Q: A tryptophan juts from a helix in this site on a bacterial DUF5615 domain-containing protein. How does the starting nanobody meet it?

Target: MLSLLSDENFNGDIVRGLFLRQPNLDLLRVQDVGLREVDDPAILAWAAINGRILLTHDRATMPDFAYNRLVSGESMAGIFVVNDRMPIRQAIDELLLLIDCSEQAEWKGIVLYLPL

Nanobody: QVQLVETGGGLVQPGGSLRLSCTASGFTFSSNGMNWVRQAPGKGLEWLSGINDDGDYIYYADSVKGRFTISRDNAKNTLYLQMNSLQPDDTAVYFCAKPSSGTSERRRGDGPLIWGQGTQVTVSS

The predicted pose of the binder on its target:
């Protein structure tokens, strides 16, 4: 079981589908923890401090911020970059596979792209 | 039952200092990142600072960087915020906070962020 944080623009249908399949899912949304309108570097810092893997559709800039943290030696909890054009059922299935079959520590410092 | 209790607020003149404390119980404090947030009158929550579980990674918002210092004492289950060079814009209720680790930590009607009752800080001439 993983502890996750979804950014503000992450597809709500994916989040709802995950909770339908896993009612005990440990997923928080940035808008629900007081992080509305906070920039991407601050979201990554919050995720690192609070031990949460970030879910995002942003393949344009978020991976660059993550790599900048790693190069400068800053902590990073991990990022799953979900293609915003992948079928929602496939995204849910692949995320559930990761949630059920991996451990939080495996993803420290990792940028993972979906589809797998 | 998770409980967070903030103390140390009060009335202070511009340029003054205060030290806030947050005493935690009902969870393993040393395994959790902790945060300070504030809410000014008529405004939403502002994330000010965070510190990870063992204290080796710290974040400050630009609005408080250089003036505020977060720290923790895991032996005492206590989080601290040293606030220096306080200005009227710092007037707010200050809360320590953590994300809930599951539905068992959430109270009815609460969001996914757990915080205490807060402590009022007022900066005025």
């Amino acid at each position: 079981m993983l502890s996750l944080l979804s950014d503000e623009n992450f597809n709500g249908d994916i989040v709802r589908g995950l909770f339908l399949r896993q009612p005990n899912l440990d997923l928080l949304r940035v808008q629900d923890v007081g992080l509305r309108e906070v920039d991407d570097p601050a979201i990554l810092a919050w995720a690192a401090i609070n031990g949460r893997i970030l879910l995002t559709h942003d393949r344009a800039t978020m991976p660059d911020f993550a790599y900048n943290r790693l190069v400068s030696g800053e902590s990073m909890a991990g990022i799953f970059v979900v293609n915003d054009r992948m079928p929602i059922r496939q995204a849910i299935d692949e995320l559930l596979l990761l949630i059920d079959c991996s451990e939080q520590a495996e993803w420290k410092g990792i940028v993972l792209y979906l589809p797998l | 039952q998770v409980q967070l209790v903030e103390t140390g607020g009060g009335l202070v003149q511009p340029g003054g200092s205060l030290r806030l404390s947050c005493t935690a119980s009902g969870f393993t404090f040393s395994s959790n990142g902790m945060n300070w947030v504030r809410q000014a009158p008529g405004k939403g929550l502002e994330w000010l600072s965070g510190i990870n579980d063992d204290g080796d990674y710290i974040y400050y918002a630009d609005s408080v960087k250089g003036r505020f210092t977060i720290s923790r004492d895991n032996a005492k289950n206590t989080l601290y915020l040293q606030m220096n060079s306080l200005q009227p814009d710092d007037t707010a209720v200050y809360f320590c906070a953590k994300p809930s680790s599951g539905t068992s930590e959430r109270r009815r009607g609460d969001g996914p962020l757990i915080w205490g009752q807060g402590t009022q800080v007022t900066v005025s001439s």

A: Binder W47 and P99 rest against that tryptophan, target W46, with each chain numbered sequentially. All structures and binding effects here are predicted, not measured.

Q: The first round swaps G33A+S104E into the binder. G33 grazes target I49 and N50, while S104 has no steady partner. What happens?

A: The modelled interface deteriorates sharply. A33 packs against both residues and E104 stays free, but binder W47 and Y57 lose target I49, and Y57 also loses A48. Those losses may explain it, though neither swap is isolated.

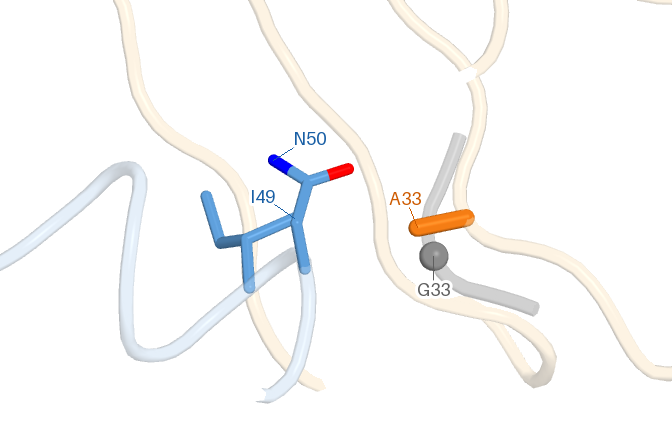
G33A beside target I49 and N50, with the old side chain gray, the new orange and the target blue. Each close-up shows one of several predicted models, with close polar atoms joined by dashes; some don't hold up in repeat predictions, and the text doesn't count them.

Q: And G33A+G102S+P112S+L113E? G102 is free, P112 touches target D32 and V33, and L113 touches V33.

A: The calculation strongly disfavors it and finds no reliable pose. A charge beside hydrophobic V33 may contribute.

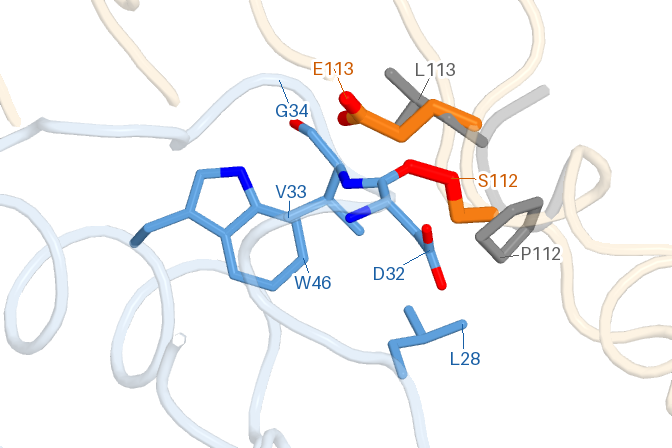
P112S+L113E near target D32, V33 and W46.

Q: What about G33A+D56S+T103P+L113Y, where D56 and T103 lack steady contacts?

A: This is predicted to be helpful and becomes the best design so far. Y113 packs against target V33 and W46, hydrogen-bonding to W46 and the V33 backbone. A33 meets target I49, and P103 meets N24. In the binder's framework, L45 gains target V33 and G34, and W47 forms a backbone hydrogen bond with G34. Tyrosine's ring and hydroxyl seem suited to this partly polar patch, but four swaps share the result.

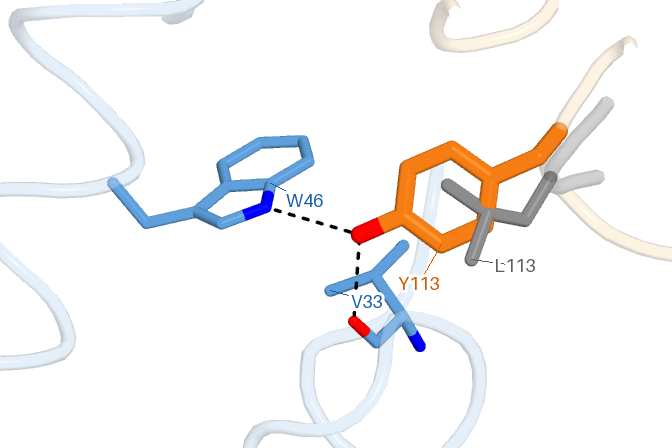
L113Y with target V33 and W46.

Q: Building on that, A33H+G50I? A33 rests on target I49, which G50 just brushes.

A: It is predicted to be very harmful, leaving no dependable pose. Space near I49 is probably too tight for the added bulk.

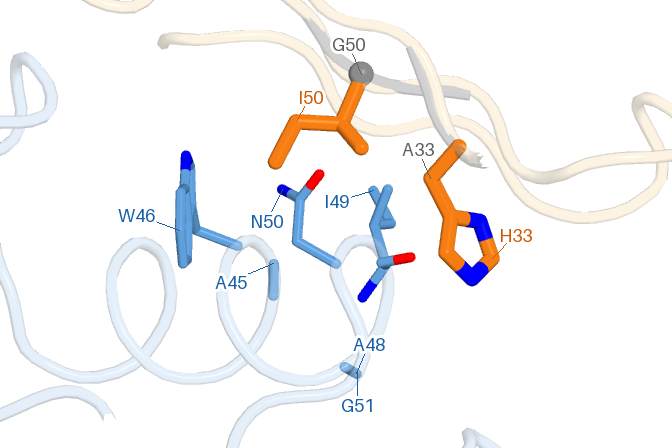
A33H+G50I laid onto the earlier pose, near target W46, I49 and N50.

Q: S100's backbone hydrogen-bonds to target R52, and Y113 holds V33 and W46. How does S100I+Y113I fare?

A: It is heavily disfavored by the calculation. I100 hardly reaches R52, I113 keeps only V33, and the newly gained framework contacts vanish. Isoleucine cannot supply tyrosine's hydrogen bonds, likely part of the cost.

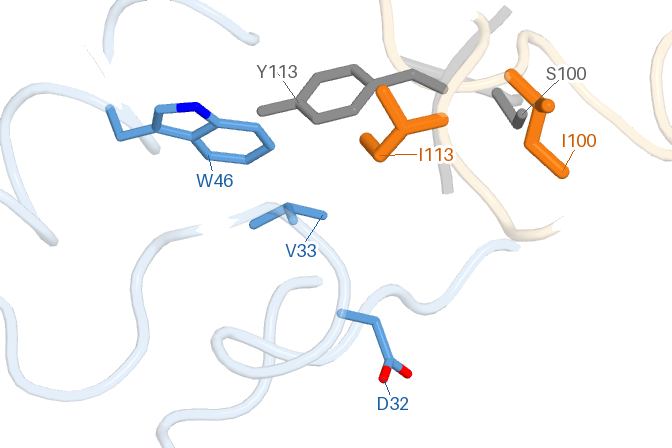
S100I+Y113I with target D32, V33 and W46.

Q: S101V+R106V? S101 skims target D26 and R52, and R106 hydrogen-bonds to the L25 backbone.

A: The modelled interface deteriorates. V101 skims the same pair, but V106 has no steady contact, perhaps because valine is too short to reach.

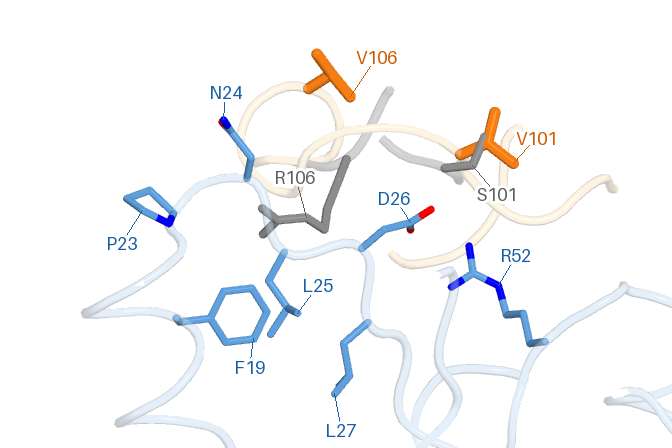
S101V+R106V near target L25, D26 and R52.

Q: I51Y+S101D changes that serine again, plus an isoleucine that only grazes target I49. The result?

A: It is predicted to be severely harmful, and no pose is trustworthy. Such faint original contacts don't explain why.

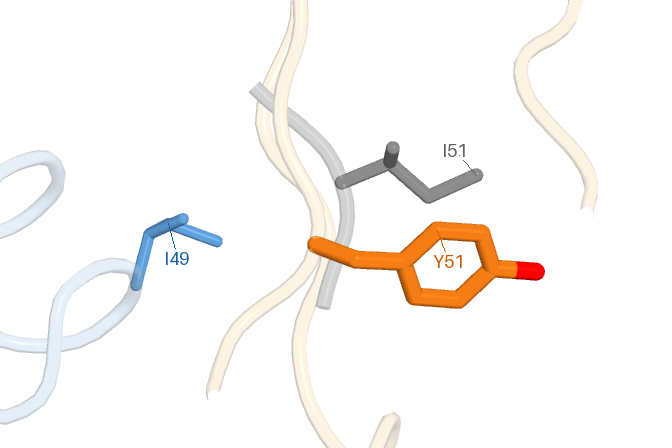
I51Y beside target I49.

Q: Take N35Q+Y57T+R106W+P112K. N35 hydrogen-bonds to target N50, Y57 now brushes G73 and S75, R106 bonds to L25, and P112 touches D32 and V33.

A: The calculation disfavors it. Q35 keeps its bond, T57 meets target I49, W106 meets F19, and K112 touches L28 and D32, bonding backbone to backbone with D32. However, binder L45 loses target V33 and binder W47 loses G34, which may outweigh those gains.

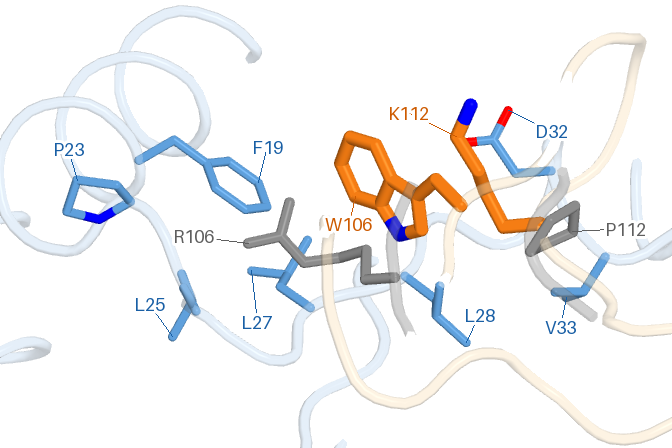
R106W+P112K near target F19, L28 and D32.

Q: What of G50Y+R106W, replacing the glycine by target I49 and the arginine bonded to L25?

A: The modelled interface deteriorates badly, with no credible pose. Both larger residues tried at binder position 50 accompany this outcome, suggesting crowding, though neither comes alone.

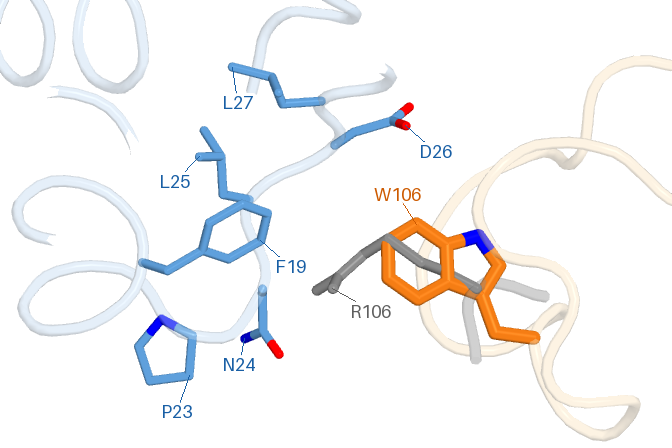
R106W laid onto the earlier pose, near target F19 and L25.

Q: In D53E+I58T, D53 has no steady partner and I58 scarcely meets target I49. What follows?

A: The pair is favored by the calculation and carried forward. Neither new residue holds the target, but binder Y57 gains packing and a hydrogen bond with target E74, while binder W47 loses I49. The benefit may be indirect, through how CDR2 sits.

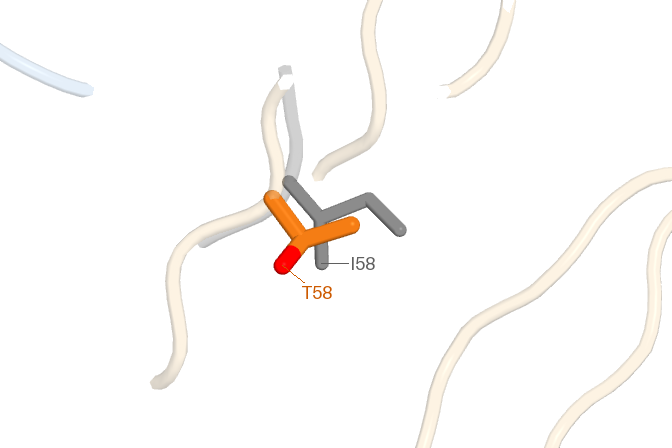
I58T, with no target residue close enough to draw.

Q: Consider Y59D+S100D+R106Y+Y113E. Y59 lies on target A42 and A45, S100 bonds to R52, and Y113 to V33 and W46. R106 now touches L25 and L28 and salt-bridges D26, close to like-charged R52.

A: This round is predicted to be very harmful and yields no reliable pose. Trading two packed rings for carboxylates plausibly strips away hydrophobic contact.

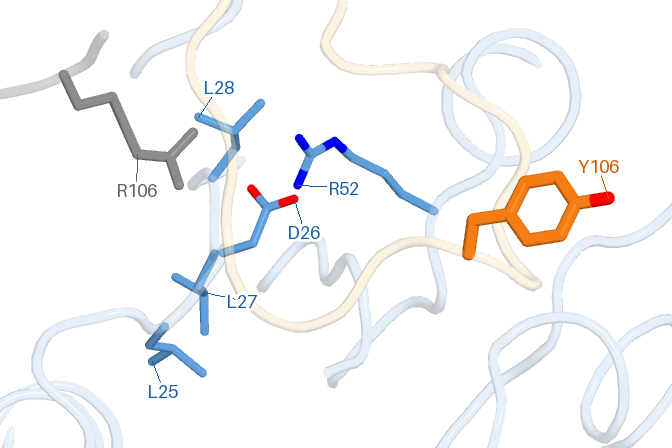
R106Y laid onto the earlier pose, near target D26, L28 and R52.

Q: S56D+S100G+P103T+Y113L restores three starting residues. S56 is free, while S100 holds target R52, P103 N24, and Y113 V33 and W46. How does it compare?

A: The calculation strongly disfavors it. The pose shifts, D56 stays free, and G100, T103 and L113 make only glancing contacts. Binder L45's packing and W47's backbone bond disappear again, suggesting they depend on the tyrosine.

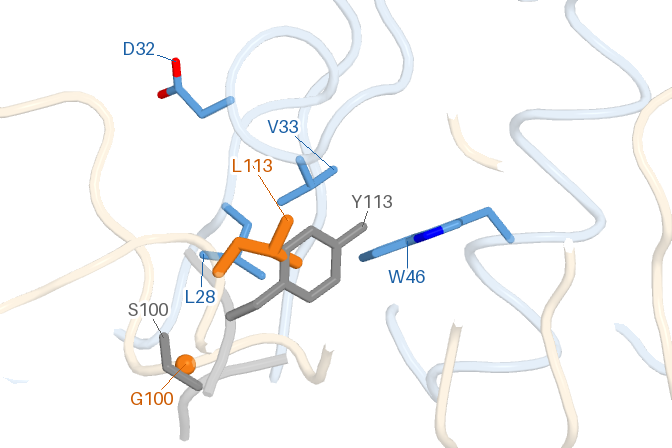
S100G+Y113L near target L28, V33 and W46.

Q: And S100A+G109Y, changing the serine bonded to target R52 and a glycine without steady contacts?

A: The modelled interface improves, making this the best design so far. A100 keeps the backbone bond, which needs no hydroxyl, and Y109 finds no steady partner. Binder R106 gives up its bonds to target L25 and D26 but escapes R52's positive charge. Reduced repulsion might help, though the contacts offer no clear explanation.

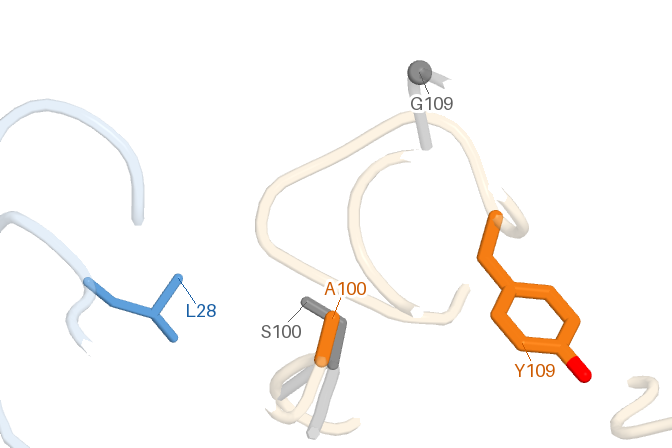
S100A+G109Y with target L28.

Q: How about S101T+S104R+D110G+Y113F? S101 skims target D26 and R52, S104 and D110 are free, and Y113 bonds to V33 and W46.

A: It is predicted to be highly harmful, with no settled pose. Phenylalanine lacks the hydrogen-bonding hydroxyl, a plausible cause, but three other swaps come with it.

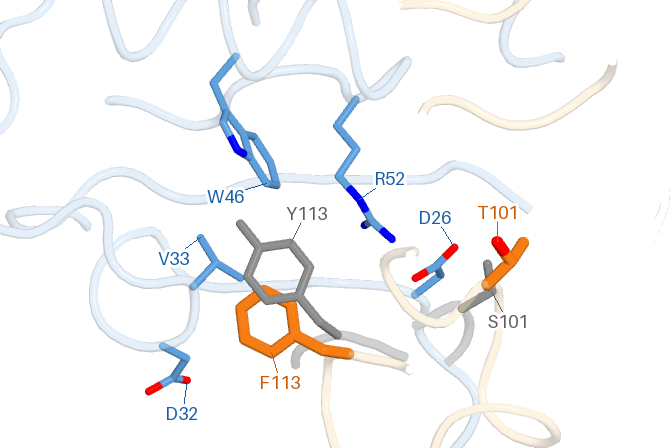
S101T+Y113F near target D26, V33, W46 and R52.

Q: D110G+Y113D alters the same free aspartate and bonded tyrosine. What does that do?

A: The modelled interface deteriorates greatly, and the pose is uncertain. Aspartate is probably too short and too charged to lie across target V33 and W46.

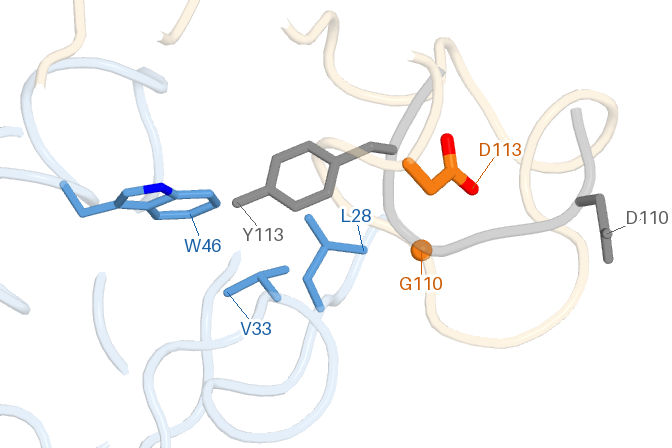
D110G+Y113D near target L28, V33 and W46.

Q: A33G+A100V+R107E+Y113V? A33 touches target I49, A100 bonds to R52, R107 is free, and Y113 spans V33 and W46.

A: It is strongly disfavored by the calculation. G33 only brushes I49 and N50, V100 keeps its bond, E107 stays free, and V113 retains just V33. Binder R106 regains target L25, but L45's packing and W47's backbone bond go, again implicating loss of the tyrosine.

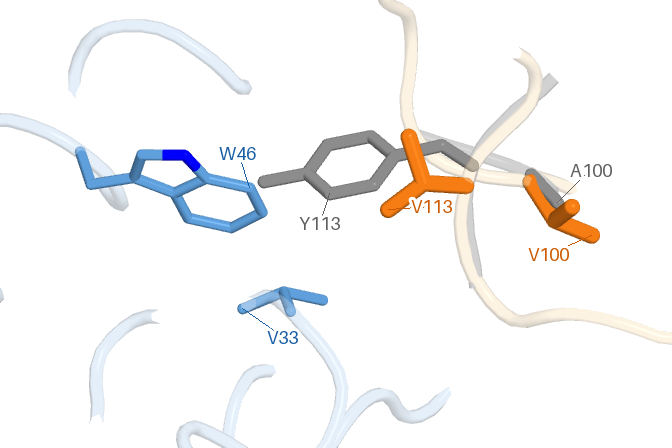
A100V+Y113V with target V33 and W46.

Q: Which design comes out best overall?

A: The one carrying G33A+D53E+D56S+I58T+S100A+T103P+G109Y+L113Y. It is strongly favored over the start, with a confidently predicted interface.

Its sequence: QVQLVETGGGLVQPGGSLRLSCTASGFTFSSNAMNWVRQAPGKGLEWLSGINEDGSYTYYADSVKGRFTISRDNAKNTLYLQMNSLQPDDTAVYFCAKPASGPSERRRYDGPYIWGQGTQVTVSS

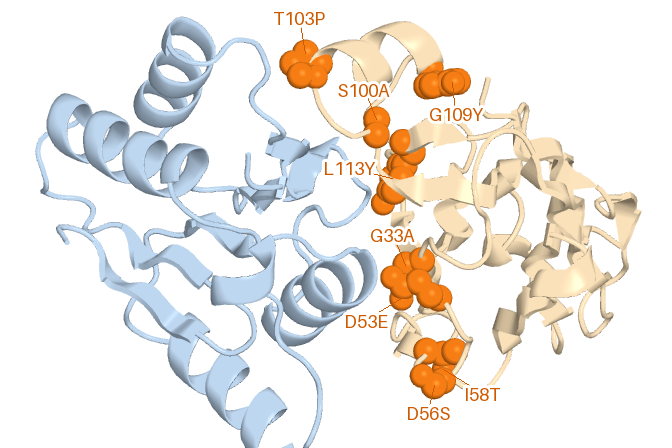
The final complex, with the target pale blue, the binder pale orange and changed side chains as orange spheres.

Q: What does this target want from a binder?

A: The predictions favor tyrosine at binder position 113, offering both ring and hydroxyl to target V33 and W46, alongside hydrophobic framework L45 and W47 around target G34. Along the target helix, the favored design places aromatic Y59 on A42 and A45, small A33 on I49, P99 on W46 and polar N35 at N50, while Y57 spans I49 and E74. In CDR3, small A100 bonds through its backbone to target R52, prolines 103 and 112 meet N24 and D32, and long R106 reaches L28.

The calculation disfavors designs with bulk at binder positions 33 and 50, acids replacing the packed tyrosines, or any tested replacement of Y113. Because every round combines swaps, these preferences for single positions remain inferences.